The target is a bacterial peptidase A9 domain-containing protein, possibly a single domain of it.

Target sequence: MSKYNPLWQHLQNNKTDLITLSFDEIKDILGFPIDHSFLNYKKETRIYGYEVKKIFLKEKKIVFVKYEG

Starting antibody Fv, with VH and VL each numbered sequentially: VH: QVQLQESGPGLVKPSETLSLTCTVSGGSINIVFVKWGWIRQPPGKGLEWIGSIFSSGTTSYNPSLKSRVTISVDTSKNQFSLKMNSMTAADTAVYYCARLDVYVPISSDNDPEFYVEYWGQGTLVTVSS VL: QSALTQPPSVSGAPGQRVAISCTGSSANIGGGASVHWYQQLPRTAPKLLIYGNSERASGVPDRFSGSQSGTSASLVITGLQPEDEADYFCQSQLAGSGIIVFGTGTKVTVL

The predicted pose of the binder on its target:
Amino acid sequence: MSKYNPLWQHLQNNKTDLITLSFDEIKDILGFPIDHSFLNYKKETRIYGYEVKKIFLKEKKIVFVKYEG
Amino acid sequence: QVQLQESGPGLVKPSETLSLTCTVSGGSINIVFVKWGWIRQPPGKGLEWIGSIFSSGTTSYNPSLKSRVTISVDTSKNQFSLKMNSMTAADTAVYYCARLDVYVPISSDNDPEFYVEYWGQGTLVTVSS
Amino acid sequence: QSALTQPPSVSGAPGQRVAISCTGSSANIGGGASVHWYQQLPRTAPKLLIYGNSERASGVPDRFSGSQSGTSASLVITGLQPEDEADYFCQSQLAGSGIIVFGTGTKVTVL
């Protein structure tokens, strides 16, 4: 389990096909600001049934999509 | 609008160390999912990536240059820098500082990628006695 | 590290279509790494045209388009204009390491 486990559980509990979260919403879920280490957790995110579709730097949000693999 | 400006000497003697600074304006250097980088271009030739740094201090370098390159960041000054040791005539080039933004490939197992969103105007560095 | 291969030059008359190839290998484009494209007007810094194979950067006209297949990518300019005369560079990365590599560059000449 990584420091990002609260975020993965939030996605898993949501259960919709596409989930958009702002950086601030992710910070509230995690208890700390997201940083570049997030980019290393692609495999863990997929274990919880989601993957990153896109990171929007200007809008400061991340779109997750269901991963069926 | 984010802007990048290189500063440093335009002339360096052989065997000496190049030191360049990039000042970031119009936005904070402390941005998540962004790398700050250096790219050079010898006159009339192509582009070569030198290296890049996250605002956290995590670096990555071109393996062919790694032994003589150091990139650092100073978030309090909104600046990042390049030091390159043992300069030779072959190092004469325009040096660009750059902001690299993340791209996450869709439906892929591949690593996150970085592309250059903003380029500095470039500064010519000549290595000559 | 190996550069991506581009033709040294291509040319076209105003209004025509030109295509610029960017050839890599299984270590980069063929391994799933995306291709990004830059335009460098004479005596200026490069600027982003295309990222993620086919996404146009802000303010780039839709006559510029990008695509990728196999170990290669292509930048296409339709409706060629005199201001498109520039050098064009592709960029990718080595799979697994994230080492950034640029193409050899292509000069586009407008006749």

Every effect reported here rests on a structure prediction model's assessment of the interface, so structures and outcomes alike are computed rather than measured.

## Round 1: Three CDR positions and a framework residue

The starting design is the first reference, the design that is mutated and used for comparison. It receives VH V34F/S108G/D109N and VL Y51R. VH Asp109 forms a salt bridge with target Arg46, while VH Val34 and Ser108 only graze target Leu57 and Arg46, respectively. VL Tyr51 has no stable contact.

Predicted affinity decreases sharply, and the variant cannot be placed reliably on the target. Neutral asparagine cannot maintain the salt bridge, which may contribute, although any of the mutations could be responsible.

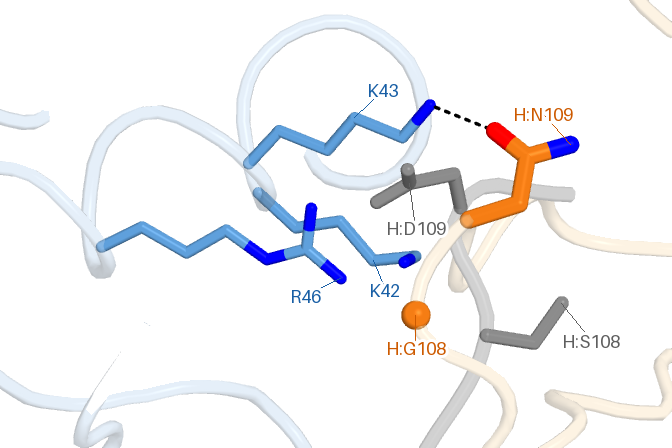
VH D109N/S108G is shown near target Lys42, Lys43 and Arg46, with old side chains gray, new ones orange and target residues blue. The close-ups each come from a single predicted structure, whose polar contacts are dashed; the text counts only contacts that most of the models share.

## Round 2: Tyrosines and a longer acid

In VH F33Y/F54Y/P105Y/D109E, the most extensively engaged residue replaced is Phe33 of CDR-H1, which nestles among target Phe23, Ile34, His36, Phe38, Leu39, Ile55, Leu57 and Ile62. VH Phe54 rests against target His36, VH Pro105 skims target Lys42, and VH Asp109 pairs with target Arg46.

The combination is strongly disfavored by the calculation and yields no dependable pose. Tyrosine at VH 33 would bring a hydroxyl into a largely hydrophobic pocket, a plausible but untested source of the penalty.

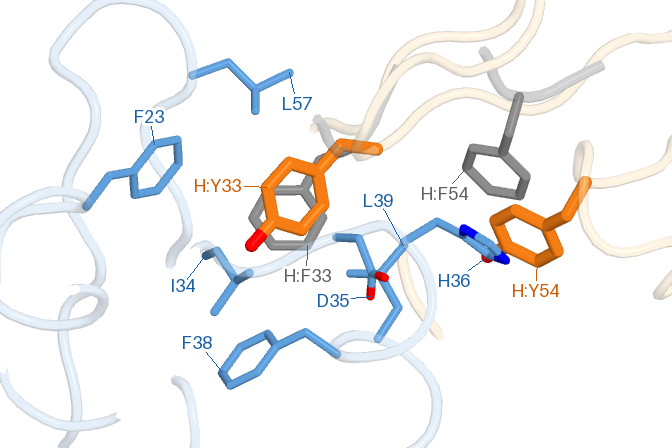
VH F33Y/F54Y is shown with target residues including Phe23, Ile34, His36, Phe38 and Leu39.

## Round 3: Tryptophan and proline

VH F54W/D109P replaces the ring lying against target His36 and the acid paired with target Arg46.

The pair is predicted to impair binding. VH Trp54 reaches target Leu39 as well as His36, but VH Ser56 loses its hydrogen bond to His36 and VH Thr58 its packing there. VH Pro109 merely brushes target Arg46. The larger ring may unsettle CDR-H2, and the extra contact apparently does not repay these losses.

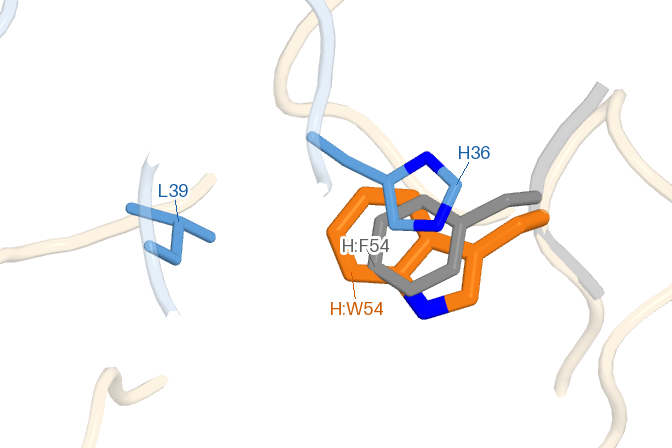
VH F54W is shown beside target His36 and Leu39.

## Round 4: The phenylalanines of CDR-H1 and CDR-H2

VH F33Y/F54L alters the residue in the target's hydrophobic pocket and the one against target His36.

A large decrease in predicted affinity follows, with no trustworthy placement. Since CDR-H3 is unchanged, at least one of these phenylalanines appears important. Burying a hydroxyl and removing the aromatic partner of target His36 could both be costly.

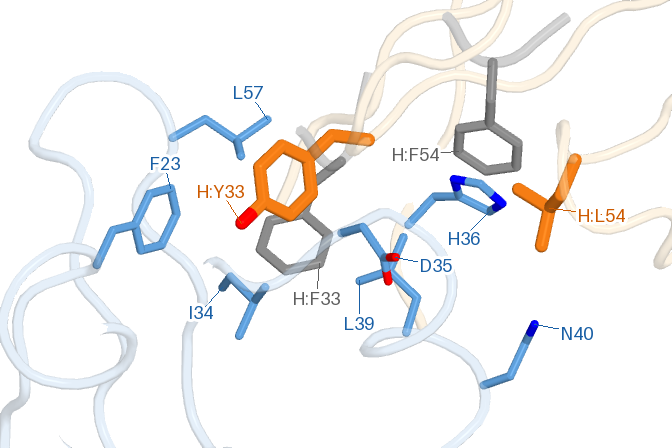
VH F33Y/F54L is shown with target residues including Phe23, Ile34, His36, Leu39 and Leu57.

## Round 5: The latter half of CDR-H3

The mutations are VH N110E/F114M. VH Asn110 lies at the fringe of target Lys42, and VH Phe114 leans on target Leu39.

The change is computed to be highly unfavorable, and the binding mode becomes uncertain. Flexible methionine may cover target Leu39 less well than a rigid ring, or glutamate may disturb an already acidic loop.

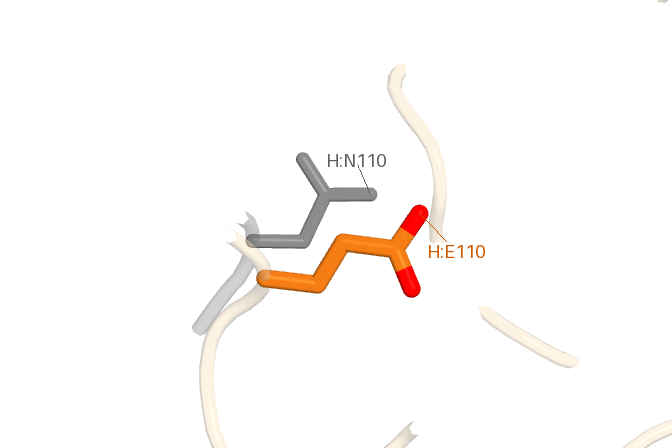
VH N110E is shown, with no target residue close enough to be drawn.

## Round 6: Across the VH loops

VH V34I/F54S/V102S/S108Q changes Phe54, which meets target His36, and Val102, which contacts target Leu39 and Ile55. VH Val34 and Ser108 touch target Leu57 and Arg46 only lightly.

This set is predicted to impair binding severely, leaving no reliable model of the complex. The serines remove nonpolar surface at separate contact sites, a likely cost that cannot be distinguished from the effects of the other mutations.

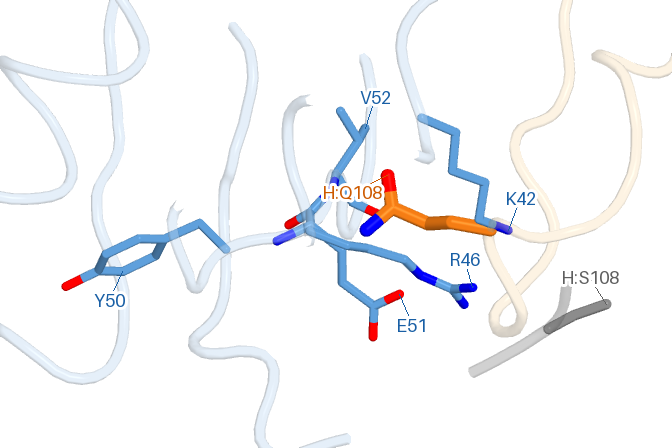
VH S108Q, with the variant laid onto the reference pose, is shown near target Lys42, Arg46, Tyr50, Glu51 and Val52.

## Round 7: Ring sizes around target Leu39

VH F33L/F114W replaces the pocket residue Phe33 and the CDR-H3 residue Phe114, both of which touch target Leu39.

Predicted affinity decreases, and the pose is uncertain. Both replacements are hydrophobic, so shape may be the issue: leucine could underfill the pocket, and tryptophan could crowd its surroundings.

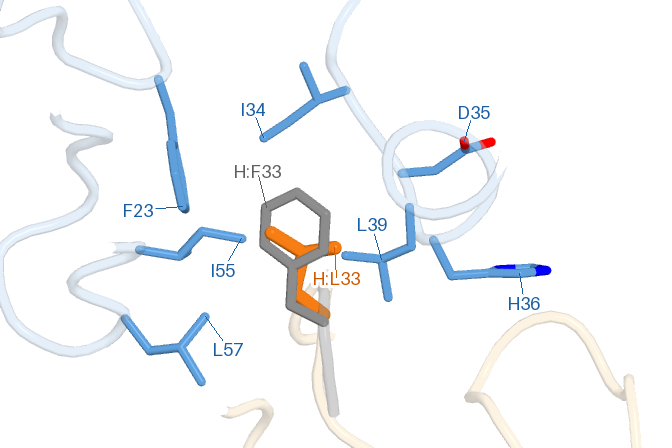
VH F33L is shown with target residues including Phe23, Ile34, Leu39, Ile55 and Leu57.

## Round 8: Leucines at the hydrophobic contacts

In VH F33L/F54Y/V104L/E117Q, Phe33 initially fills the pocket, Phe54 meets target His36, and Val104 lies against Val52 and Ile55 on a target strand. VH Glu117 makes no lasting contact.

The calculation disfavors this variant. VH Leu33 retains only target Leu39, Ile55 and Leu57, which supports the idea of an underfilled pocket. VH Tyr54 keeps the His36 contact, and VH Leu104 additionally reaches target Lys42 and Lys54. VH Val102 gains target Leu57, and VH Ser108 gains hydrogen bonds to target Arg46 and Glu51, but these additions seemingly fail to compensate.

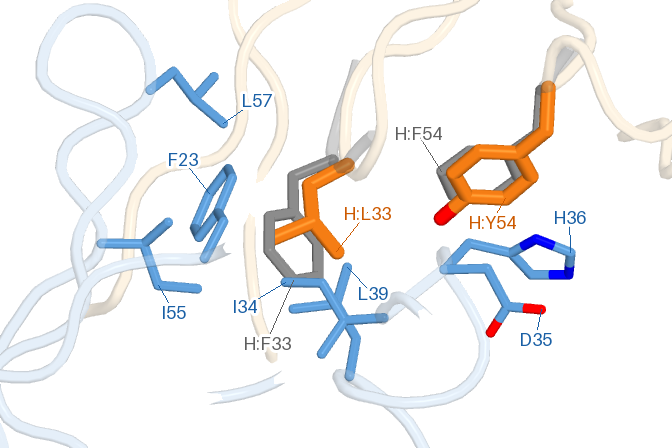
VH F33L/F54Y is shown with target residues including Phe23, His36, Leu39, Ile55 and Leu57.

## Round 9: CDR-H3 along the target strand

VH V104I/I106D changes Val104, the partner of target Val52 and Ile55, and Ile106, which just reaches target Lys53.

Predicted affinity increases, and this variant becomes the reference. VH Ile104 keeps the same partners, while VH Asp106 remains in marginal contact with target Lys53. Nearby, VH Ser108 now hydrogen-bonds to target Arg46 and Glu51 and packs against the latter. Isoleucine adds bulk while preserving valine's β-branching, and aspartate complements the lysine's charge, so either could help seat the loop.

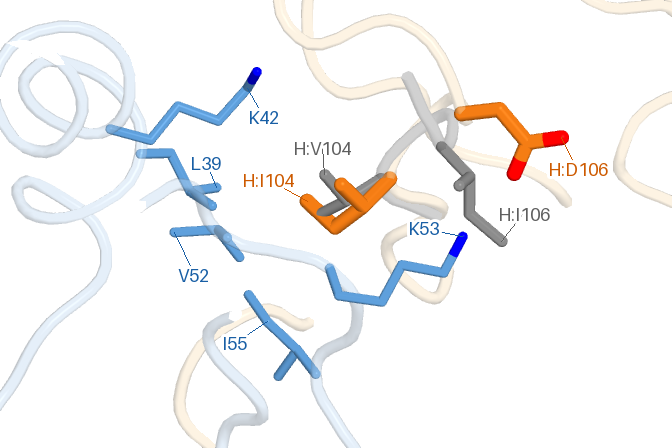
VH V104I/I106D is shown with target Leu39, Lys42, Val52, Lys53 and Ile55.

## Round 10: Smaller side chains in CDR-H3

VH D101G/I104V removes the side chain that rests on target Leu57 and restores valine beside target Val52 and Ile55.

Binding is predicted to be greatly impaired, with no credible pose. Because valine at VH 104 supported a defined complex in the starting design, suspicion falls on Gly101, which sacrifices a contact and may loosen the base of the loop.

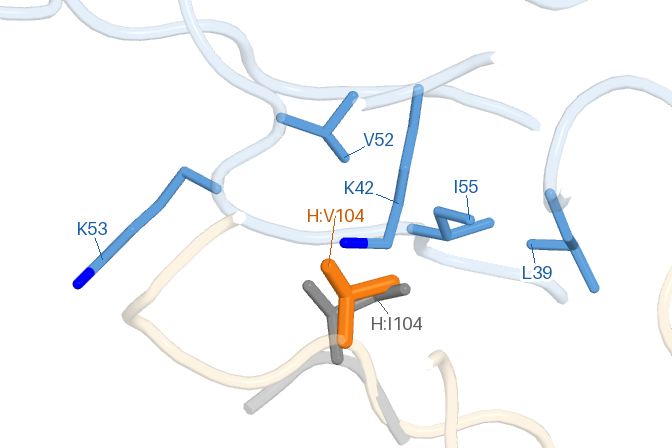
VH I104V is shown with target Leu39, Lys42, Val52, Lys53 and Ile55.

## Round 11: Aspartates in CDR-H3

The next variant is VH K35V/I104L/S107D/S108D. VH Lys35 and Ser107 have no persistent contacts, and VH Ile104 touches target Val52 and Ile55. VH Ser108 hydrogen-bonds to target Arg46 and Glu51 and makes a backbone hydrogen bond with Lys42.

The result is computed to be unfavorable. VH Asp108 forms salt bridges with target Lys42 and Arg46 but sits close to the like-charged Glu51. VH Leu104 trades target Val52 for Lys42 and Lys54, while VH Val35 and Asp107 stay unengaged. VH Val102 loses target Ile55, and VH Asn110 and Pro112 lose their interactions with target Lys42. Repulsion and a shifted loop may together outweigh the new ion pairs.

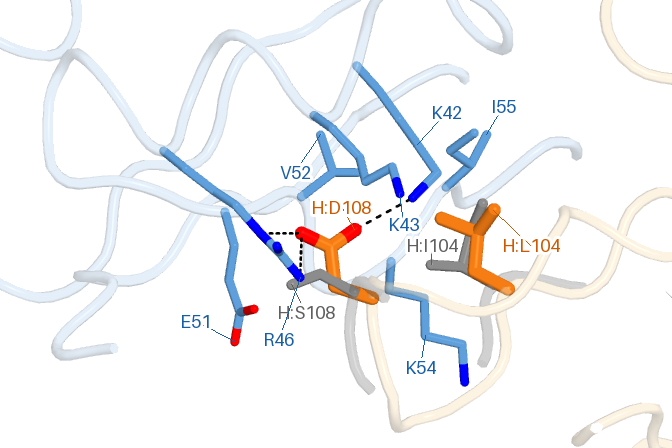
VH S108D/I104L is shown with target residues including Lys42, Arg46, Glu51, Val52 and Ile55.

## Round 12: CDR-H3 and CDR-L3

VH Y103F/S107N is combined with VL Q93L/L94E. None of the original residues contacts the target consistently.

The calculation strongly favors this variant, which becomes the new reference. The replacements also stay out of the interface, although VH Ile104 now packs against target Lys42 and Lys53 as well. Direct contacts do little to explain so large a gain. Better support for the bound shape of CDR-H3 is possible, but no single mutation can be credited.

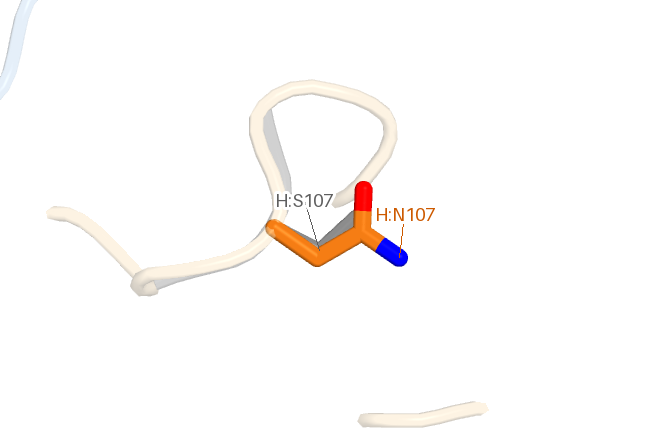
VH S107N is shown, with no target residue near enough to be drawn.

## Round 13: Polarity at established contacts

VH F33Y/F54L/V102D/S108E alters the pocket residue Phe33, which by now also touches target Asp35, and Phe54 beside target His36. It also replaces VH Val102, against target Leu39 and Ile55, and VH Ser108, bonded to target Lys42, Arg46 and Glu51.

Predicted affinity falls steeply, and no pose is well supported. VH F33Y/F54L was already strongly disfavored in round 4. The added acids would face a hydrophobic surface and target Glu51, respectively, and may compound the problem.

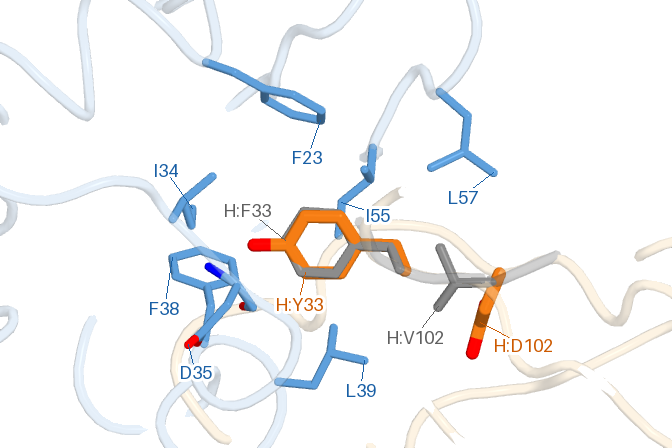
VH F33Y/V102D, with the variant laid onto the reference pose, is shown with target residues including Phe23, Phe38, Leu39, Ile55 and Leu57.

## Round 14: Around the pocket

In VH V32Y/F33L/D101M/V102L, the outgoing Val32 touches target Asp35, Phe33 occupies the pocket, Asp101 meets target Leu57, and Val102 contacts target Leu39 and Ile55.

These mutations are computed to be very unfavorable, and the Fv has no dependable placement. Larger neighbors apparently cannot make up for a smaller pocket residue, and they may introduce crowding of their own.

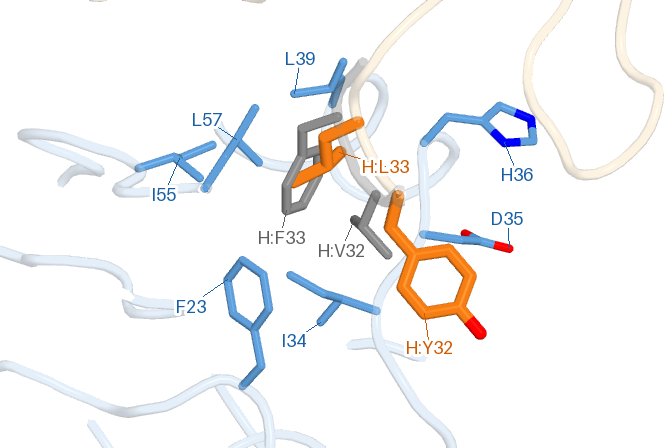
VH F33L/V32Y is shown with target residues including Phe23, Ile34, Asp35, Leu39 and Leu57.

## Round 15: Facing the basic helix

VH D109N/P112G changes Asp109, which has a salt bridge to target Arg46 and a backbone hydrogen bond with Lys43, and Pro112, which lies against target Leu39 and Lys42.

The pair is predicted to impair binding markedly. VH Asn109 keeps only the backbone bond, and VH Gly112 scarcely reaches target Lys42. VH Asp111 gains a salt bridge to target Lys43, but VH Phe33, Ile104 and Ser108 lose interactions with target Asp35, Lys53 and Lys42, respectively. Losing both the Arg46 ion pair and proline's rigid packing probably loosens the loop.

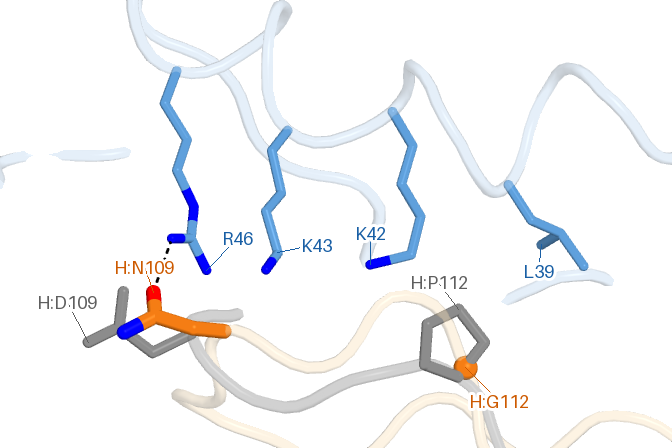
VH D109N/P112G is shown with target Leu39, Lys42, Lys43 and Arg46.

## What the predictions favor

The best design is that of round 12, carrying VH Y103F/V104I/I106D/S107N and VL Q93L/L94E. Its interface is modelled with confidence, and its predicted affinity is far above that of the starting design.

Final sequence: VH: QVQLQESGPGLVKPSETLSLTCTVSGGSINIVFVKWGWIRQPPGKGLEWIGSIFSSGTTSYNPSLKSRVTISVDTSKNQFSLKMNSMTAADTAVYYCARLDVFIPDNSDNDPEFYVEYWGQGTLVTVSS VL: QSALTQPPSVSGAPGQRVAISCTGSSANIGGGASVHWYQQLPRTAPKLLIYGNSERASGVPDRFSGSQSGTSASLVITGLQPEDEADYFCQSLEAGSGIIVFGTGTKVTVL

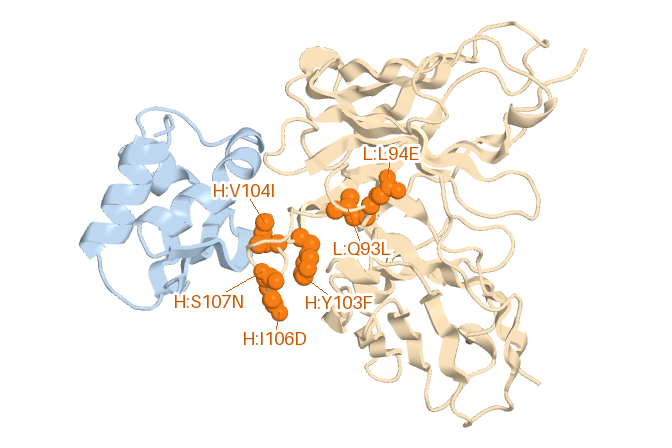
The whole final complex is shown with the target pale blue, the binder pale orange and the side chains that differ from the start as orange spheres.

Because the mutations always came in groups, preferences at individual positions remain inferences. The predictions favor phenylalanine at VH 33, filling the pocket lined by target Phe23, Ile34, Phe38, Leu39, Ile55, Leu57 and Ile62. Beside it, target His36 is served by VH Phe54, Ser56 and Thr58. Nonpolar side chains suit target Leu39, Val52 and Ile55, with β-branched Val102 and Ile104 joined by Pro112 and Phe114 in VH.

At the polar edge, the favored design pairs VH Asp109 with target Arg46 and, in the final model, VH Asp106 with target Lys53. Small, neutral VH Ser108 bonds to both target Arg46 and Glu51, and backbone hydrogen bonds link CDR-H3 to target Lys42 and Lys43.

The calculations argue against tyrosine or leucine in the pocket, polar residues at VH 102, an acid beside target Glu51, loss of the Arg46 salt bridge, and glycine at the CDR-H3 contacts tested. They favor preserving these anchors while varying the residues around them, including some that do not touch the target.